# Side-chain swaps in a minibinder against a Caulobacter DUF3363 protein

The starting design was an 85-residue helical minibinder modeled against a DUF3363 domain-containing protein from an unclassified Caulobacter.

Target sequence: MARGLASVRDGRLVPAPGLLATLQAEDLERAAAKLARQACRPVRAAAPGEAVDGVYQRRLDLASGRFAVLDDGLGFQLAPWRPALEGHLGRKVSGVLEPGGMRWSLGRSLGPGL

Starting binder: NNSGGLSPYEIFTLYKLKKKQGLEKLYPIAYEAAKAYIKEKGKENFIKELHKALNEHGYKKSEKEVEKIVNKMIKDMEETIKKLQ

Predicted structure:
């Protein structure tokens, strides 16, 4: 039996708690390492609670989920992609990785003014 | 929810993570979760919930395309599990 993947209950194979989250984190870490080697630049995943800011370079579609690649001037950050990013390629974007998911702030809406 | 706690989107995500070496053991886990969900809520509901989730994540799929994805996923898992036995 693979370590930490599943347990046996009543003769049945059941998933270990947190299995999906663990596998997704490992998938993202491998993708970050691969991108860092290809780009010859530091790459890191956004940490929980972290605010991110950078130029939206492209989307990575991983088995673990969809991620935005941001150039923050020091390297690249990977943060969960959302449909709100559609049409913002090459633009500066910012967001916060909240417990409920990524919240993107995508440029200024000048609702009351110019 | 009696499906072992995994949504159709989560089950599909486990299925997709098969590409890692040593992850063939994920197929029994994902397959058992899929069977439990389908037994409790039906395959049509599995397809509808996956369709909703994929579109919410920006994958532009029709319900018919999602049906094909679900059928292929189940067939792939069954075939792989058969080879492991």
């Amino acid at each position: 039996m693979a370590r930490g993947l599943a347990s046996v209950r009543d003769g049945r194979l059941v998933p270990a708690p947190g299995l999906l989250a663990t596998l997704q984190a490992e998938d993202l870490e491998r993708a970050a390492a691969k991108l860092a080697r290809q780009a010859c630049r530091p790459v890191r995943a956004a940490a929980p609670g972290e605010a991110v800011d950078g130029v939206y370079q492209r989307r990575l579609d991983l088995a673990s989920g969809r991620f935005a690649v941001l150039d923050d001037g020091l390297g690249f950050q990977l943060a969960p992609w959302r449909p709100a990013l559609e049409g913002h390629l090459g633009r500066k974007v910012s967001g916060v990785l909240e417990p409920g998911g990524m919240r993107w702030s995508l440029g200024r809406s000048l609702g009351p003014g110019l | 929810n009696n499906s072992g706690g995994l949504s159709p989107y989560e089950i599909f995500t486990l299925y997709k993570l098969k590409k890692k070496q040593g992850l063939e053991k994920l197929y029994p886990i994902a397959y058992e979760a899929a069977k439990a969900y389908i037994k409790e809520k039906g395959k049509e509901n599995f397809i509808k919930e996956l369709h909703k989730a994929l579109n919410e994540h920006g994958y532009k799929k029709s319900e018919k395309e999602v049906e094909k994805i679900v059928n292929k996923m189940i067939k792939d898992m069954e075939e792989t599990i058969k080879k492991l036995q």

Binder helix 1 lay along the target's helical residues Leu20, Leu23, Gln24, Asp27 and Arg30 and reached its Ala63–Ser64 loop. Helix 2 met target Leu5, Ala6, Leu13, Pro15 and Leu23, while the end of helix 3 and the following loop held target Arg66.

All structures and binding effects were computed, and none was checked by experiment. Each mutant was built on, and compared with, the best design up to that point, called the reference.

## Helix 1 and the Arg66 site

In T13K+E56V, binder Thr13 had rested on target Leu20 and Gln24, and binder Glu56 had grazed target Pro83. The predicted grip on the target loosened. The mutant could not be placed reliably; a long, charged lysine may suit the surface of Leu20 poorly, though the swaps were not separated.

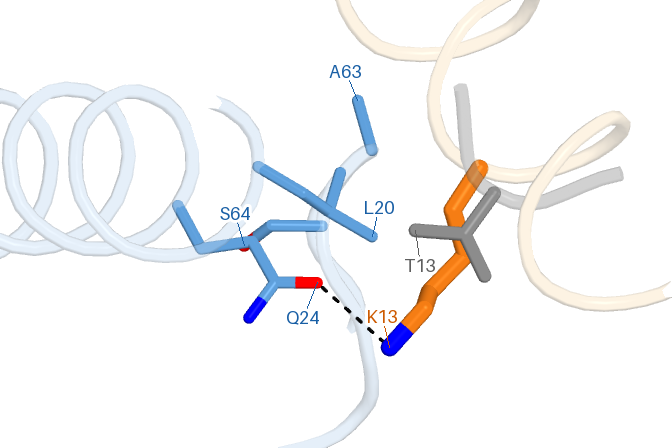
T13K near target Leu20 and Gln24, with the old side chain gray, the new one orange and target residues blue. Dashes in these pictures mark polar contacts in a single prediction; the discussion ignores those that don't recur across predictions.

L17I+K20Y replaced binder Leu17, which lay against target Leu23, Asp27, Ala63 and Ser64, and binder Lys20, which sat near the like-charged target Arg30. Predicted binding was worse than that of the reference. Ile17 missed Asp27, Tyr20 found no lasting partner, and binder Thr13 lost target Gln24. Isoleucine branches closer to the backbone and may fill this site less well.

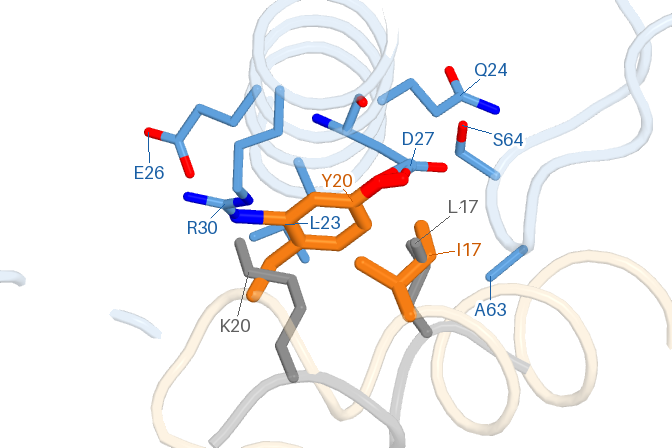
L17I+K20Y among target Leu23, Asp27, Arg30, Ala63 and Ser64.

E56Q+Y59F altered binder Glu56, at the fringe of target Pro83, and binder Tyr59, which leaned on target Arg66. The prediction was that binding weakened. No dependable pose emerged, leaving it unclear whether the lost charge or the lost hydroxyl mattered.

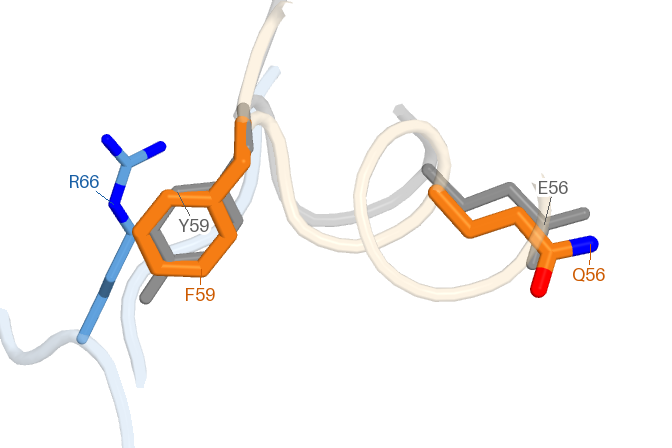
E56Q+Y59F with target Arg66.

## Helix 2 and its neighbors on helix 1

Binder Pro28 only brushed target Leu13. Introducing P28S left the predicted affinity about unchanged, and the reference was kept. Serine brushed the same residue, suggesting that this peripheral position contributed little.

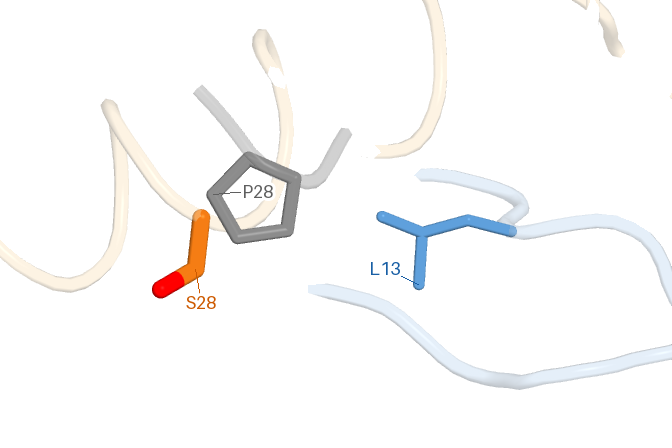
P28S beside target Leu13.

The binder was next altered by A30I, at a helix 2 position with no steady target contact. Its modeled grip tightened, and this mutant became the reference. Ile30 also stayed clear of the target, but binder Leu14 gained target Pro15, binder Ile29 gained target Val14, and binder Leu26 moved from target Leu23 to Leu5. The larger side chain may have adjusted the binder's own packing and so reseated its neighbors.

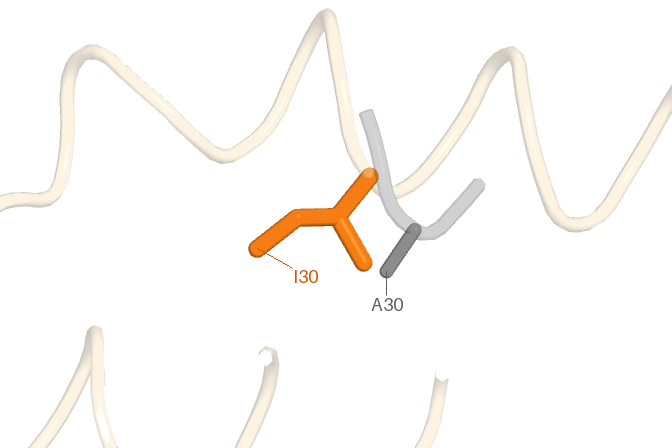
A30I, with no target residue near enough to draw.

K16I+Q21N changed binder Lys16, which touched target Ala63, and binder Gln21, which hydrogen-bonded to the backbone of target Leu23 and lay against target Arg30. Computed binding fell below that of the reference. Ile16 kept Ala63, while Asn21 hydrogen-bonded to Arg30 instead of the backbone. The shorter amide may have lacked reach, although either swap could have been responsible.

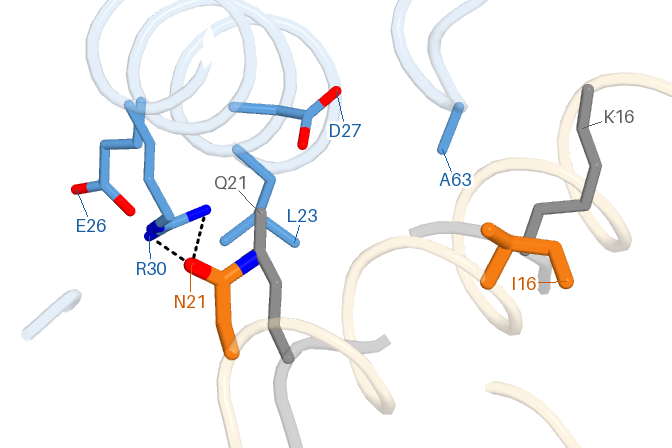
K16I+Q21N near target Leu23, Arg30 and Ala63.

Q21R+A33V replaced the same Gln21 along with binder Ala33, which skimmed target Pro15. Binding was predicted to strengthen, and both swaps were carried forward. Arg21 formed a salt bridge with target Glu26 despite the nearby positive charge of target Arg30. Val33 lightly touched target Leu13, Val14 and Pro15, and binder Leu14 lost target Leu19. The new charge pair was a plausible cause, but valine may have shared in the gain.

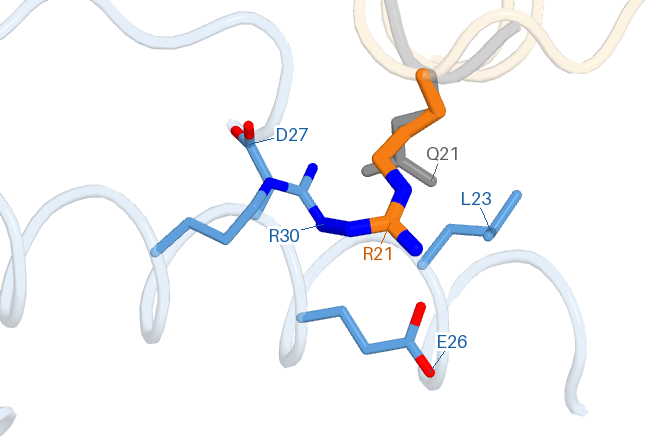
Q21R near target Glu26 and Arg30.

Binder Leu26 sat against target Leu5, and binder Tyr59 against target Arg66. Introducing L26M+Y59G sharply decreased the predicted affinity. Met26 still met Leu5, whereas Gly59 scarcely reached Arg66. Removing the aromatic ring probably cost packing and made the loop more flexible, though methionine was not ruled out.

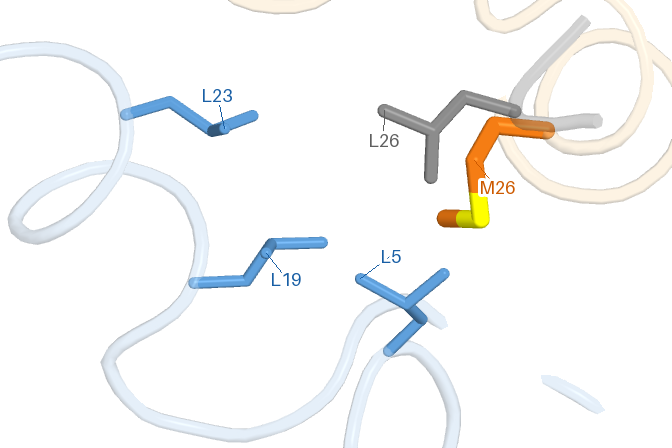
L26M near target Leu5, Leu19 and Leu23.

## The hydrophobic center and its margins

L17I+K60R changed binder Leu17, now touching target Leu23, Gln24, Asp27, Ala63 and Ser64, and binder Lys60, which had no steady partner. The predicted grip loosened. Arg60 formed a salt bridge with target Glu86, but Ile17 missed Gln24 and Asp27. Binder Thr13 traded target Gln24 for Ser64, and binder Leu14 lost target Pro15. Both Ile17 mutants had thus fared worse, suggesting that central fit outweighed an outlying salt bridge.

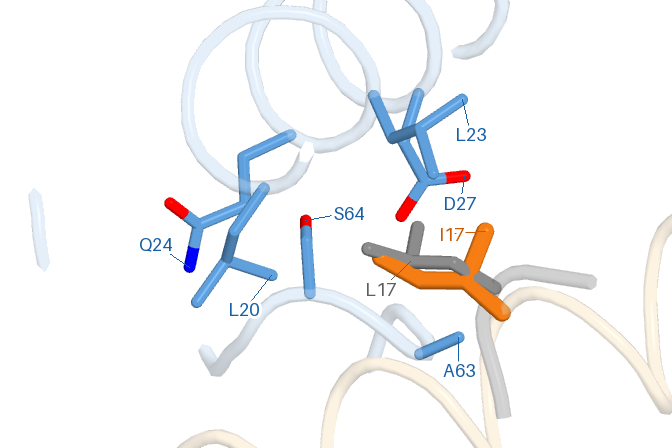
L17I among target Leu23, Gln24, Asp27, Ala63 and Ser64.

In T13V+L14W, binder Thr13 had contacted target Leu20 and Gln24, and binder Leu14 had covered target Pro15 and Leu20. Predicted binding was far worse than that of the reference. No reliable pose was found. Tryptophan may have been too bulky here, and valine removed a hydroxyl beside the polar Gln24.

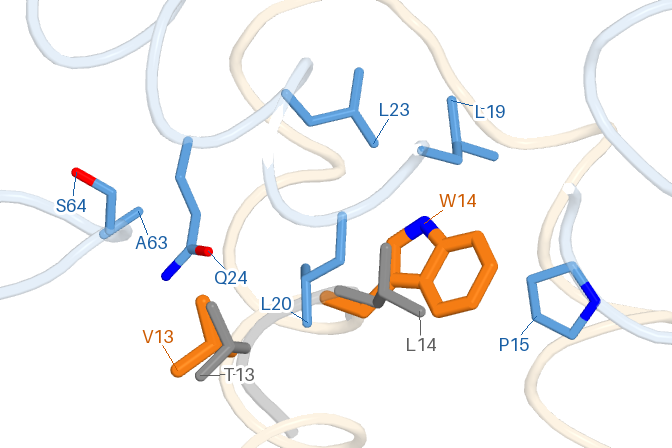
T13V+L14W near target Pro15, Leu20 and Gln24.

L26A shortened the binder leucine that rested on target Leu5. The prediction was weaker binding. Ala26 had no steady target contact, and binder Leu14 and Ile29 both lost target Pro15. This lone swap suggested that leucine both covered Leu5 and supported the surrounding hydrophobic patch.

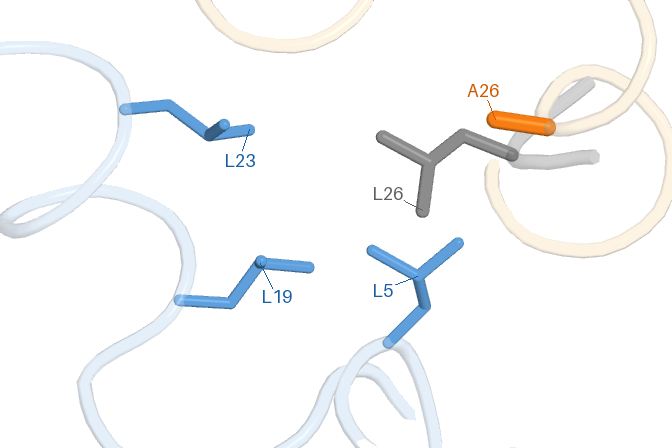
L26A near target Leu5, Leu19 and Leu23.

Binder Leu6 lay on target Pro15, while binder Lys18 had no lasting contact. Introducing L6F+K18L increased the predicted affinity, giving a new reference. Leu18 packed against target Leu23, and Phe6 only grazed Pro15. Binder Leu14 exchanged target Pro15 for Leu19, and binder Thr13 lost target Gln24. Added nonpolar cover for Leu23 seemed the likelier source of the gain.

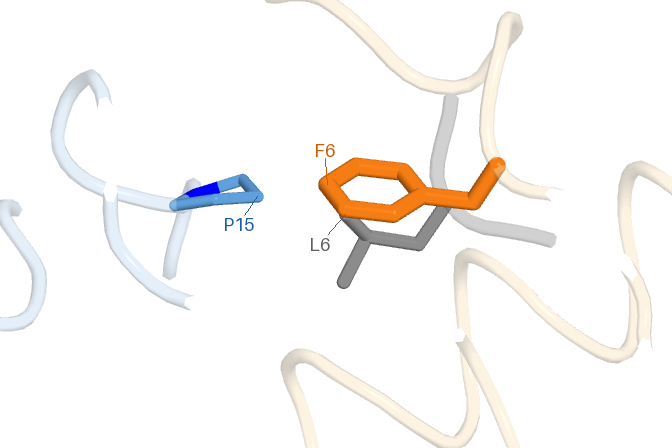
L6F beside target Pro15.

F6N+K20H replaced binder Phe6, at the edge of target Pro15, and binder Lys20, which by now formed a salt bridge with target Asp27. The modeled grip stayed about as it was, so the reference stood. Asn6 had no steady contact, and His20 leaned on target Ala63 instead. Binder Leu26 gained target Leu13, while binder Ile29 lost target Ala6. Neither the ring nor the salt bridge appeared essential, although opposing effects could have canceled.

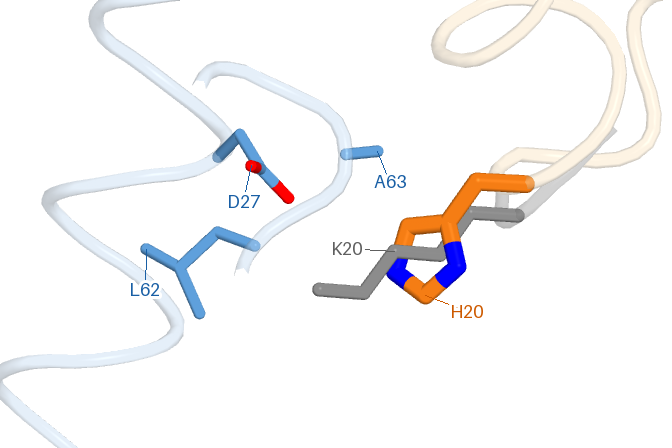
K20H near target Asp27, Leu62 and Ala63.

L14E+L17Y changed binder Leu14, which lay on target Leu19 and Leu20, and binder Leu17, which bridged the target helix and the Ala63–Ser64 loop. Predicted binding was far below that of the reference. The mutant had no dependable pose. Burying a carboxylate against leucines is costly, and tyrosine may have crowded the neighboring site.

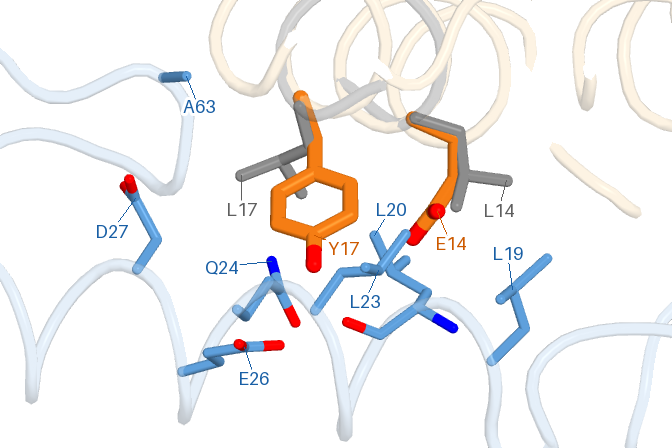
L14E+L17Y laid onto the earlier design's pose, near target Leu19, Leu20, Leu23 and Asp27.

L17M+I29L altered Leu17 again, together with binder Ile29, which spanned target Ala6, Leu13, Val14 and Pro15. Binding was predicted to weaken greatly. Met17 missed target Asp27, Leu29 missed Val14, and binder Lys20 lost its salt bridge. Binder Thr13 gained target Ser64, and binder Arg21 gained packing and a backbone hydrogen bond with target Leu23. Both swaps preserved hydrophobicity, so shape probably mattered, but the contacts did not fully explain so large a drop.

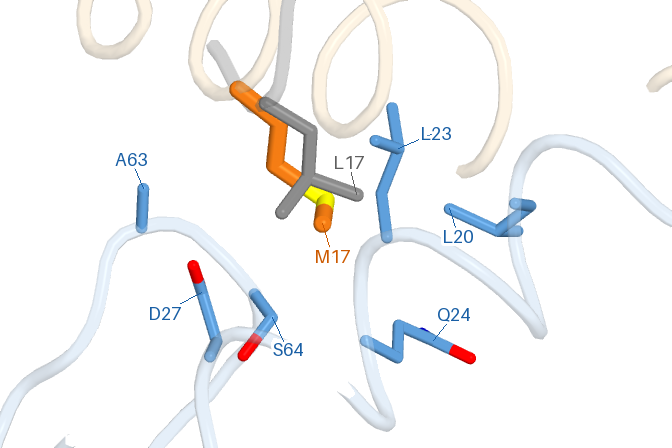
L17M among target Leu23, Gln24, Asp27, Ala63 and Ser64.

Binder Lys16 now just reached target Ala63, and binder Leu26 remained on target Leu5. Introducing K16D+L26I markedly decreased the predicted affinity. Both new residues kept those contacts, while binder Ile30 gained target Pro15 and binder Ile29 lost target Ala6. These small shifts offered little explanation. Aspartate's poor fit in helices or isoleucine's different branching might have contributed.

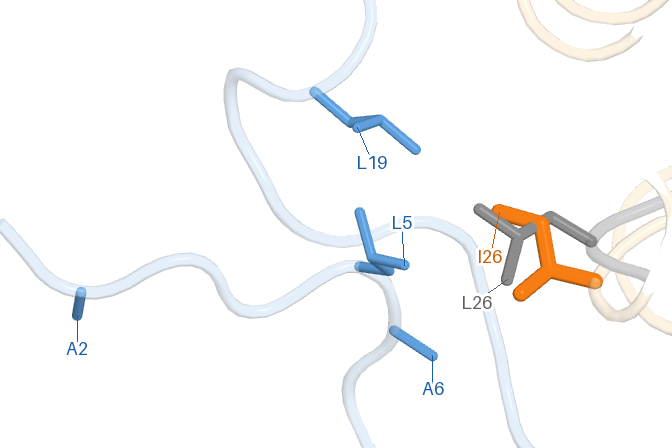
L26I near target Leu5, Ala6 and Leu19.

## The end of helix 3 and the face of helix 1

S3P+H57L changed binder Ser3, which had no steady target contact, and binder His57, which shared a backbone hydrogen bond with target Arg66. The predicted grip tightened, and the mutant became the reference. Leu57 kept that bond, Pro3 remained free of the target, and binder Ile29 lost target Ala6. The contacts did not account for the gain; leucine may have stabilized the end of helix 3.

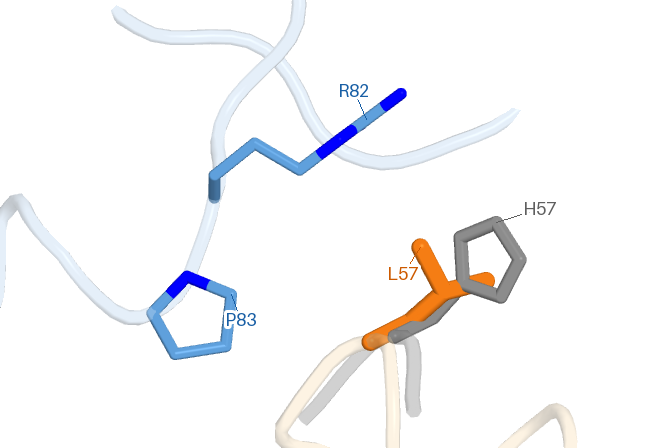
H57L near target Arg82 and Pro83.

L18H replaced the binder leucine resting on target Leu23. Computed binding was worse than that of the reference. His18 made no steady contact, while binder Phe6 settled onto target Pro15 and binder Ile29 traded target Val14 for Ala6. Histidine, like the original lysine, left Leu23 untouched, supporting a preference for a nonpolar side chain here.

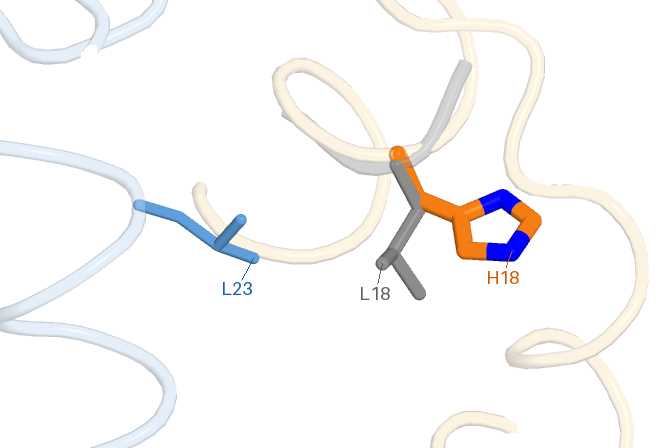
L18H beside target Leu23.

T13Y+L14Y changed binder Thr13, on target Leu20, and binder Leu14, on target Leu19 and Leu20. The prediction was much weaker binding. The mutant could not be placed with confidence, like every other with a swap at either position. Adjacent aromatic rings probably exceeded the space around Leu20.

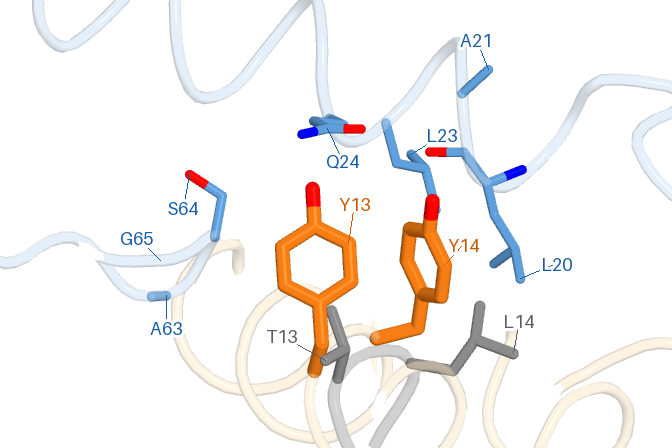
T13Y+L14Y near target Leu20, Leu23, Gln24 and Ser64.

## The interface as a whole

The best design carried S3P+L6F+K18L+Q21R+A30I+A33V+H57L. It was predicted to bind far better than the starting design, with a confidently modeled interface.

Best binder: NNPGGFSPYEIFTLYKLLKKRGLEKLYPIIYEVAKAYIKEKGKENFIKELHKALNELGYKKSEKEVEKIVNKMIKDMEETIKKLQ

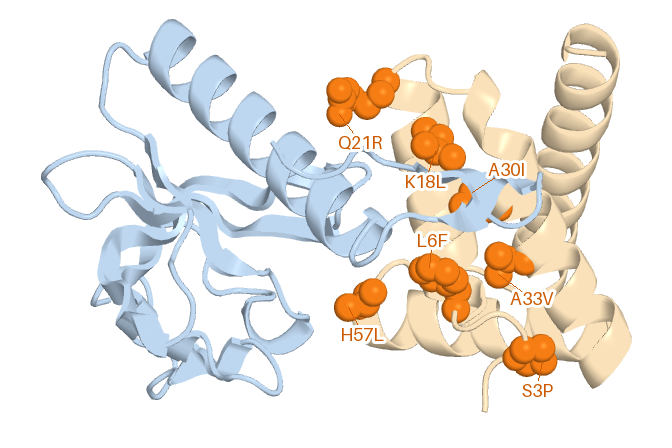
The whole final complex, with the target pale blue, the binder pale orange and side chains that differ from the start as orange spheres.

The predictions favored a closely fitted, largely aliphatic face on binder helix 1. Glu10, Thr13 and Leu14 covered target Leu20, Leu17 fitted between the target helix and its Ala63–Ser64 loop, and Leu18 covered target Leu23. On helix 2, they favored Leu26 against target Leu5 and Ile29 across target Leu13, Val14 and Pro15, with Ile30 as apparent indirect support.

At the polar margin, the favored design paired binder Arg21 with target Glu26 and binder Lys20 with target Asp27, although the latter pair seemed dispensable. Target Arg66 was held by backbone hydrogen bonds involving binder Leu57 and Gly58 and by packing against binder Tyr59.

The predictions argued against bulky or charged side chains at binder positions 13 and 14, histidine at 18, alanine at 26 and loss of the tyrosine at 59. Even similar hydrophobic replacements at 17, 26 and 29 appeared only in mutants predicted to bind worse. Since most swaps came in pairs, the clearest single-residue preferences were for Leu18, Leu26 and Ile30.